Nanobody designs against an Alcaligenes HIT family protein

Target, a HIT family protein from Alcaligenes: MSTHACPLCALKPDQWLWSGSGLQVLAVTDSPFPGYTRVIWQDHVAEMTDLSEEQRQHIMAAVYVVEQTQREQLGVAKINLAQFGNQVPHLHWHIIPRWKNDPFFPDSAWSPAPTRTEEQKQSWASHEQRLLEHVGEYQQALRTALEARFKH

Starting nanobody, numbered sequentially along the chain: QVQLQESGGGLVQPGGSLRLSCAASGRTISTYSASWFRQAPGKEREFVAVAGAYRGTTFYADSVQGRFTVSRDDAKNTVYLQMNSLKPEDTAVYYCAIARFFDGFGEYDYWGQGTQVTVSA

All structures and changes in binding were computed, and none was checked by experiment.

1. Changing arginine 100 to serine, phenylalanine 105 to valine and aspartate 109 to tyrosine, all in CDR3, was computed to be unfavorable. Arg100 had hydrogen-bonded to the target backbone from Ala109 to Ser111, and Phe105 had rested on target Leu11 and Gln15. Shorter side chains may have lost that reach, but the design could not be placed reliably.

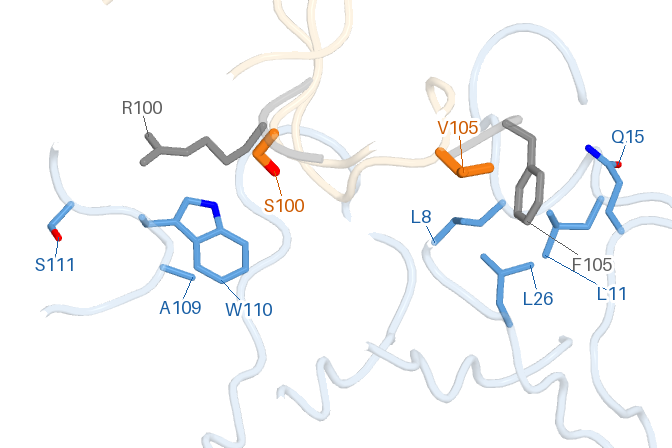
Phenylalanine 105 to valine and arginine 100 to serine, overlaid on the parent pose near target Leu11, Gln15 and Trp110, with old side chains gray, new ones orange and target residues blue. Throughout, dashed lines are the polar contacts of just the one model drawn; some don't hold up in repeat predictions, and the text doesn't count them.

2. With phenylalanine 101 to tyrosine and aspartate 103 to asparagine in CDR3, predicted affinity rose. Tyr101 kept most of the old ring's packing, against target Ser31, Pro32, Tyr36, Ala109 and Trp110. It added hydrogen bonds to the target's Ala109 backbone and, through its own backbone, to target Arg38. Position 103 gave up a salt bridge to that arginine and moved against target Val88. As the pose shifted, binder Ser33 and Ala53 bonded to target Asp30. This design became the parent sequence.

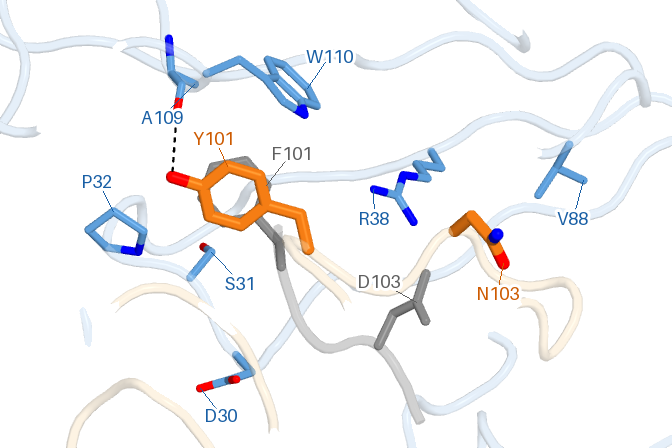
Phenylalanine 101 to tyrosine and aspartate 103 to asparagine, with target Pro32, Arg38, Val88 and Ala109.

3. Glycine 52 to tyrosine in CDR2, with tyrosine 101 to phenylalanine, was predicted to weaken binding. Tyr52 pressed on target Asp30, which glycine had only grazed, and the pose moved. Phe101 still packed well but lost the bond to the target's Ala109 backbone. The missing hydroxyl may have mattered, although Tyr52 could also have been responsible.

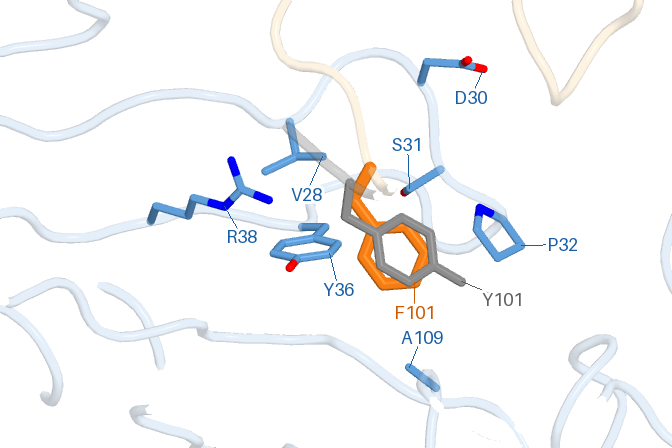
Tyrosine 101 to phenylalanine among target Pro32, Tyr36, Arg38 and Ala109.

4. Glycine 52 to isoleucine and phenylalanine 59 to tyrosine, both in CDR2, were together predicted to be very harmful. The original residues had made only slight contact, Gly52 with target Asp30 and Phe59 with target Leu11 and Lys12. No dependable pose emerged, so the contacts did not explain the loss.

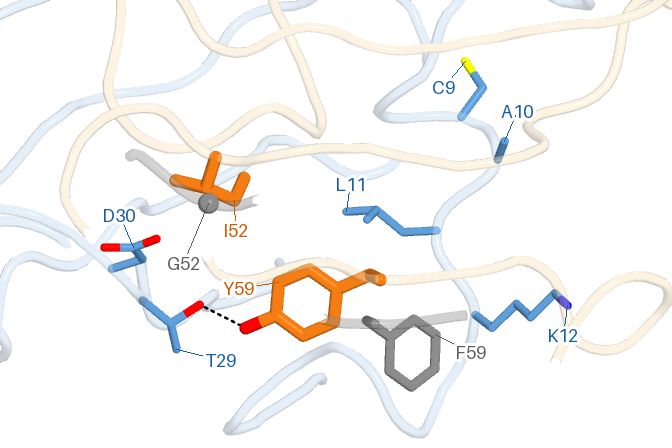
Phenylalanine 59 to tyrosine and glycine 52 to isoleucine near target Leu11, Lys12 and Asp30.

5. On changing phenylalanine 102 to tryptophan and asparagine 103 to leucine, the modelled interface deteriorated sharply. The backbone of Phe102 had bonded to target Arg38, and Asn103 had lain against target Val88. Two bulkier neighbors may have been hard for CDR3 to accommodate together, but the new pose was too uncertain to tell.

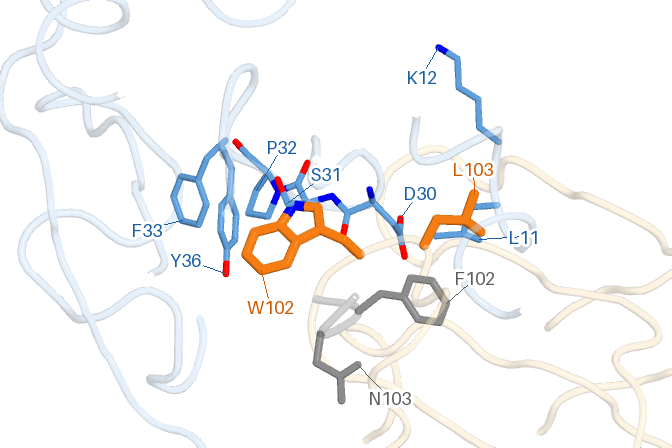
Phenylalanine 102 to tryptophan and asparagine 103 to leucine, overlaid on the parent pose near target Asp30, Pro32 and Tyr36.

6. Tyrosine 54 to histidine in CDR2, with phenylalanine 105 to leucine, was computed to be strongly unfavorable. His54 preserved the contacts with target Asp30, Ser31 and Pro32. However, Phe105 had packed against target Ile40, Val88, His90 and His92, whereas Leu105 only brushed target Leu11 in a shifted pose. The loss of the broad aromatic ring was the likelier cause.

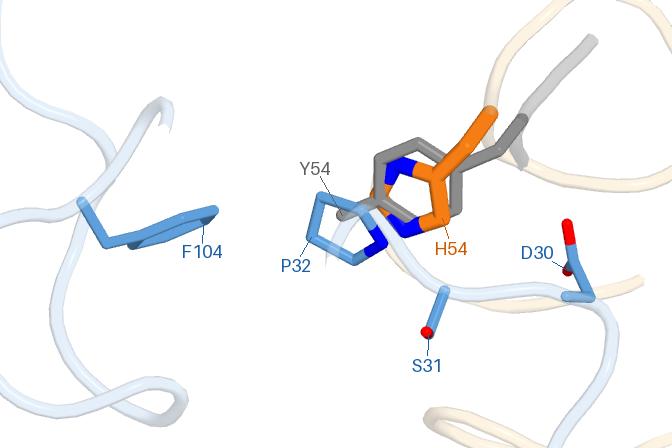
Tyrosine 54 to histidine beside target Asp30, Ser31 and Pro32.

7. Predicted affinity fell with arginine 55 to asparagine in CDR2 and tyrosine 108 to phenylalanine in CDR3. Arg55 had bonded to the target backbone at Thr29 and Ser31 and reached a target helix, forming a salt bridge with Glu128 and packing on Leu132. Asn55, short and neutral, offered only a backbone bond to target Asp30, which probably explained the decline. Position 108 had little contact either way.

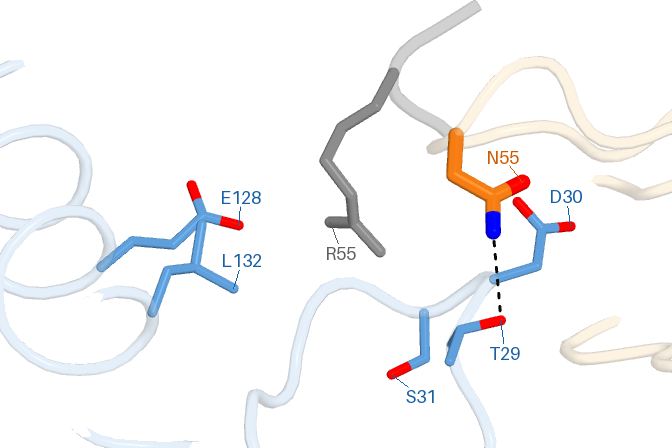
Arginine 55 to asparagine, with target Ser31, Glu128 and Leu132.

8. Serine 33 to alanine in CDR1, with glycine 52 to lysine, was predicted to be harmless but brought no gain, and the parent sequence stayed. Ala33 lost the hydrogen bond to target Asp30, while Lys52 packed against that residue and the binder's Phe102 gained a backbone bond to it. These changes may have balanced out. Position 52 could apparently take a long, flexible side chain.

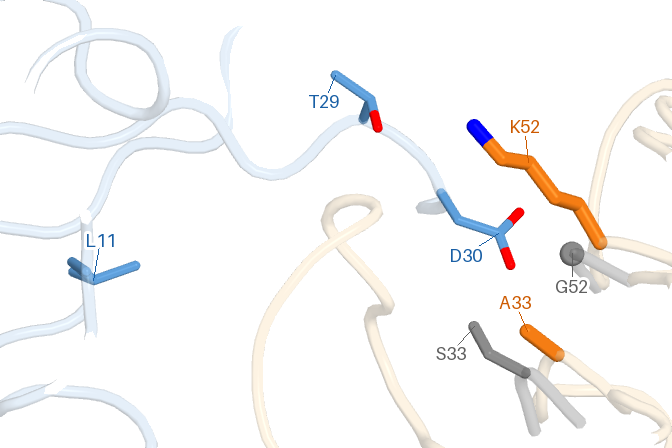
Glycine 52 to lysine and serine 33 to alanine near target Thr29 and Asp30.

9. Tyrosine 101 to proline and glycine 104 to serine were together predicted to weaken binding greatly, and no trustworthy pose was found. Tyr101 had been extensively packed, while Gly104 had only skimmed target Arg38. Proline lacks both the aromatic ring and a backbone NH, and either substitution could have restricted the shape of CDR3.

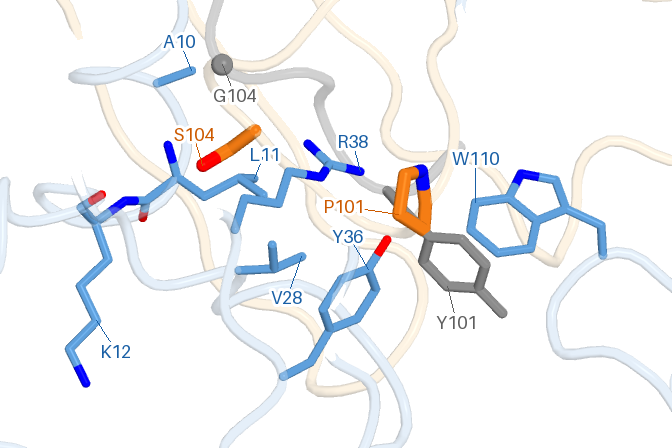
Tyrosine 101 to proline and glycine 104 to serine, overlaid on the parent pose near target Tyr36, Arg38 and Trp110.

10. Glycine 52 to histidine, tyrosine 101 to isoleucine and asparagine 103 to methionine were computed to be highly unfavorable as a set. The design had no reliable placement, leaving the cause open. Isoleucine, though hydrophobic, could not have supplied the flat ring that Tyr101 had set among target Pro32, Tyr36 and Trp110.

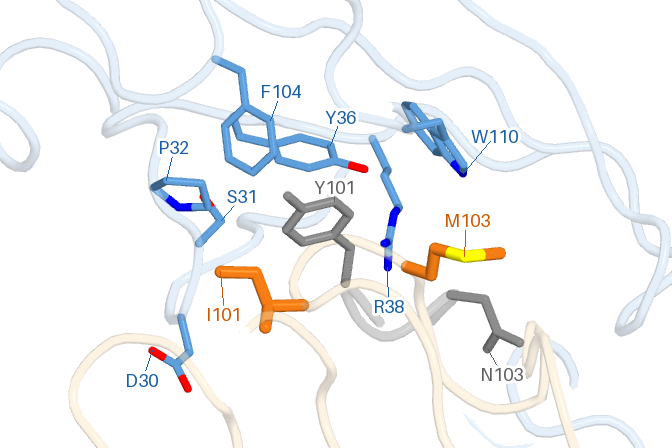
Tyrosine 101 to isoleucine and asparagine 103 to methionine near target Pro32, Tyr36, Arg38 and Trp110.

11. Threonine 28 to serine in CDR1, with aspartate 109 to arginine in CDR3, was predicted to be helpful. Position 28 had no lasting target contact before or after, and Arg109 touched target Gln87 less than the aspartate had. The contacts did not account for the gain. Both substitutions entered the parent sequence.

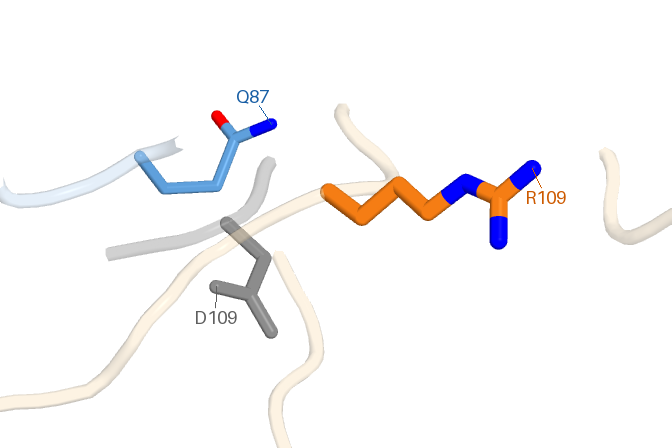
Aspartate 109 to arginine beside target Gln87.

12. With arginine 55 to tyrosine, tyrosine 101 to arginine and glycine 104 to aspartate, predicted affinity fell steeply. Tyr55 hydrogen-bonded to target Glu128 but lost the salt bridge and the packing on target Leu132. Arg101 exchanged all of tyrosine's contacts for a bond to the target's Ser111 backbone, and Asp104 made little contact. The pose shifted, and new bonds from CDR2 to target Asp30 apparently could not compensate.

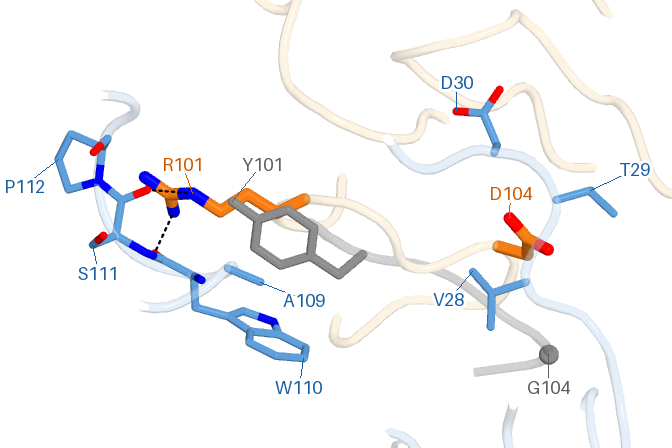
Tyrosine 101 to arginine and glycine 104 to aspartate near target Asp30, Trp110 and Ser111, with the old binder overlaid on the new pose.

13. Alanine 53 to tyrosine in CDR2, with tyrosine 101 to lysine, was predicted to be very harmful. Position 53 kept its backbone bond to target Asp30. Lys101 bonded to the target backbone at Ala109 and Ser111 and still met target Trp110, but lost the packing from target Ser31 to Tyr36 as the pose moved. Polar bonds seemed a poor replacement for the ring.

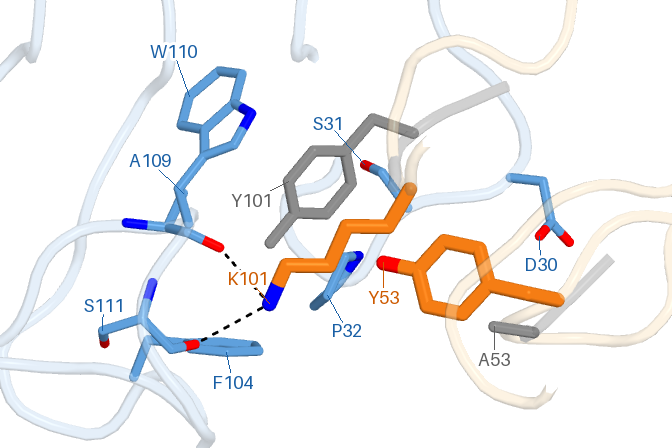
Tyrosine 101 to lysine and alanine 53 to tyrosine near target Asp30, Pro32, Ala109 and Trp110.

14. The pairing of tyrosine 54 to tryptophan with tyrosine 101 to threonine was computed to be unfavorable. Trp54 kept the old contacts and extended to target Phe104. The small Thr101 held no stable contact in the altered pose, and its loss probably outweighed the extra packing in CDR2.

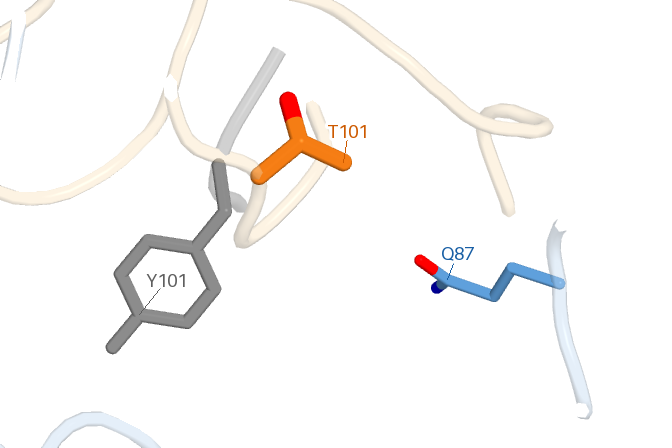
Tyrosine 101 to threonine, with target Gln87 and the old binder overlaid on the new pose.

15. Arginine 100 to lysine, phenylalanine 102 to tryptophan and asparagine 103 to glycine were together predicted to strengthen binding. Lys100 stayed against target Trp110 but lost arginine's backbone-directed bonds, and Gly103 gave up asparagine's bonds to target Ala27 and Arg38. In return, position 102, previously in slight contact, paired backbone to backbone with target Thr29 and Asp30, and binder Gly104 bonded to target Gln15. Since Trp102 had fared badly beside leucine in design 5, glycine may have given the loop the room or flexibility it needed. This became the parent sequence.

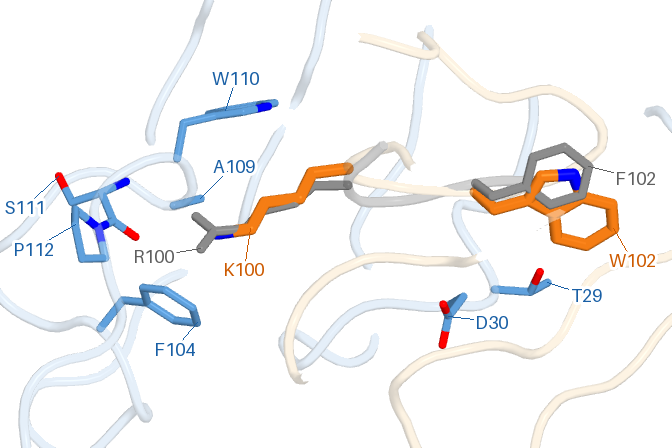
Arginine 100 to lysine and phenylalanine 102 to tryptophan, with target Thr29, Asp30 and Trp110.

16. After arginine 55 to glutamate and tyrosine 108 to histidine, the modelled interface deteriorated severely, and no credible pose remained. Tyr108 had scarcely touched target Gln87, but Arg55 had paired with target Glu128. Reversing that charge near target Glu128 and Asp30 plausibly turned attraction into repulsion.

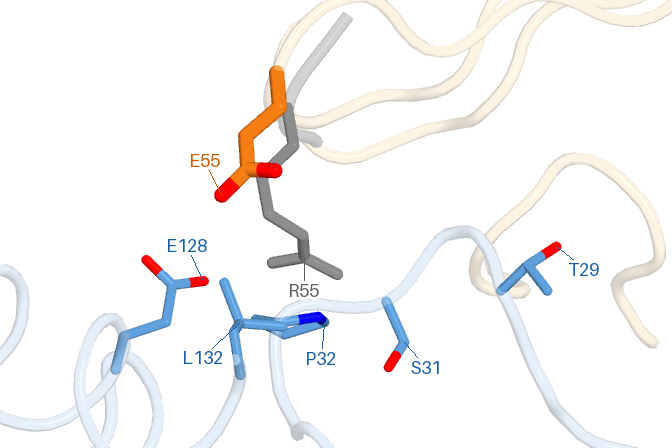
Arginine 55 to glutamate, overlaid on the parent pose near target Ser31, Glu128 and Leu132.

17. Serine 33 to alanine, with alanine 99 to glycine in CDR3, left predicted affinity about level, and the parent sequence was retained. Position 99 had no persistent target contact in either form. Ala33 again lost the bond to target Asp30, while binder Glu107 gained a salt bridge to target Arg38. As in design 8, the serine's bond appeared dispensable or easily offset.

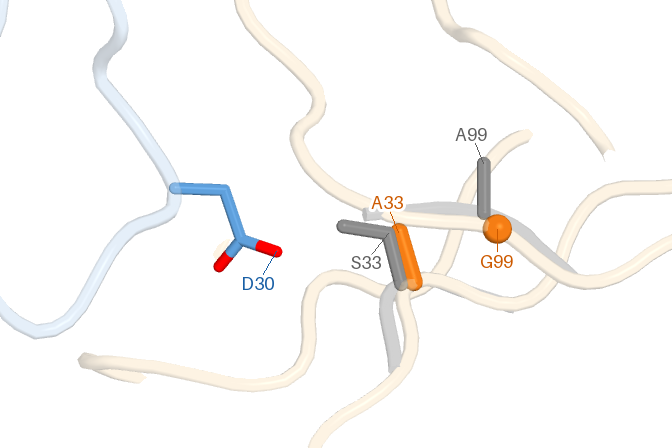
Serine 33 to alanine and alanine 99 to glycine, with target Asp30.

Design 15 was the best overall, with a confidently modelled interface and far better predicted binding than the start. It carried Ser28, Lys100, Tyr101, Trp102, Gly103 and Arg109.

Final nanobody: QVQLQESGGGLVQPGGSLRLSCAASGRSISTYSASWFRQAPGKEREFVAVAGAYRGTTFYADSVQGRFTVSRDDAKNTVYLQMNSLKPEDTAVYYCAIAKYWGGFGEYRYWGQGTQVTVSA

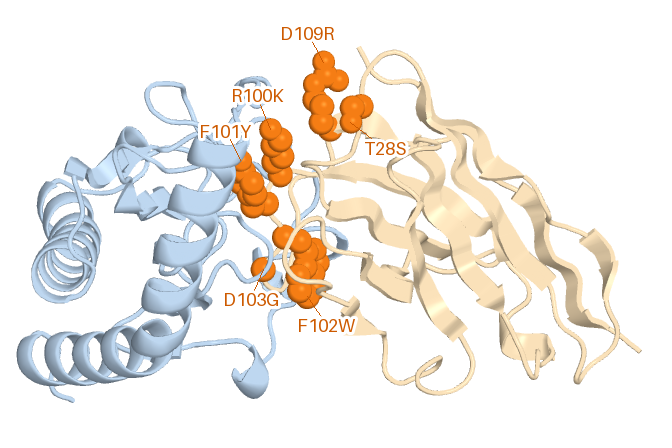
The final complex, with the target pale blue, the binder pale orange and side chains that differ from the start as orange spheres.

The predictions favored a binder that gripped the target loop from Thr29 to Pro32, with backbone hydrogen bonds from positions 53, 54 and 102 converging on target Asp30. Three side chains stood out, although none was tested alone. Position 101 favored an aromatic ring, preferably tyrosine, among target Pro32, Tyr36, Ala109 and Trp110. Position 55 favored arginine, long and positive enough to reach target Leu132 and pair with Glu128. Position 105 favored phenylalanine, which finally lay against target Pro7, Leu8, Leu26 and Arg38.

Around these, the models favored tryptophan at 102 when followed by glycines at 103 and 104, and accepted a long basic residue at 100 against target Trp110. Binder Glu107, bonded to target His92, and framework Glu44, bonded to target His4, also contributed contacts but were never varied. Alanine at 33 and lysine at 52 were tolerated. The predictions argued against non-aromatic residues at 101, neutral or acidic replacements at 55, smaller aliphatic residues at 105, bulky hydrophobic residues at 103, and ringed or beta-branched residues at 52.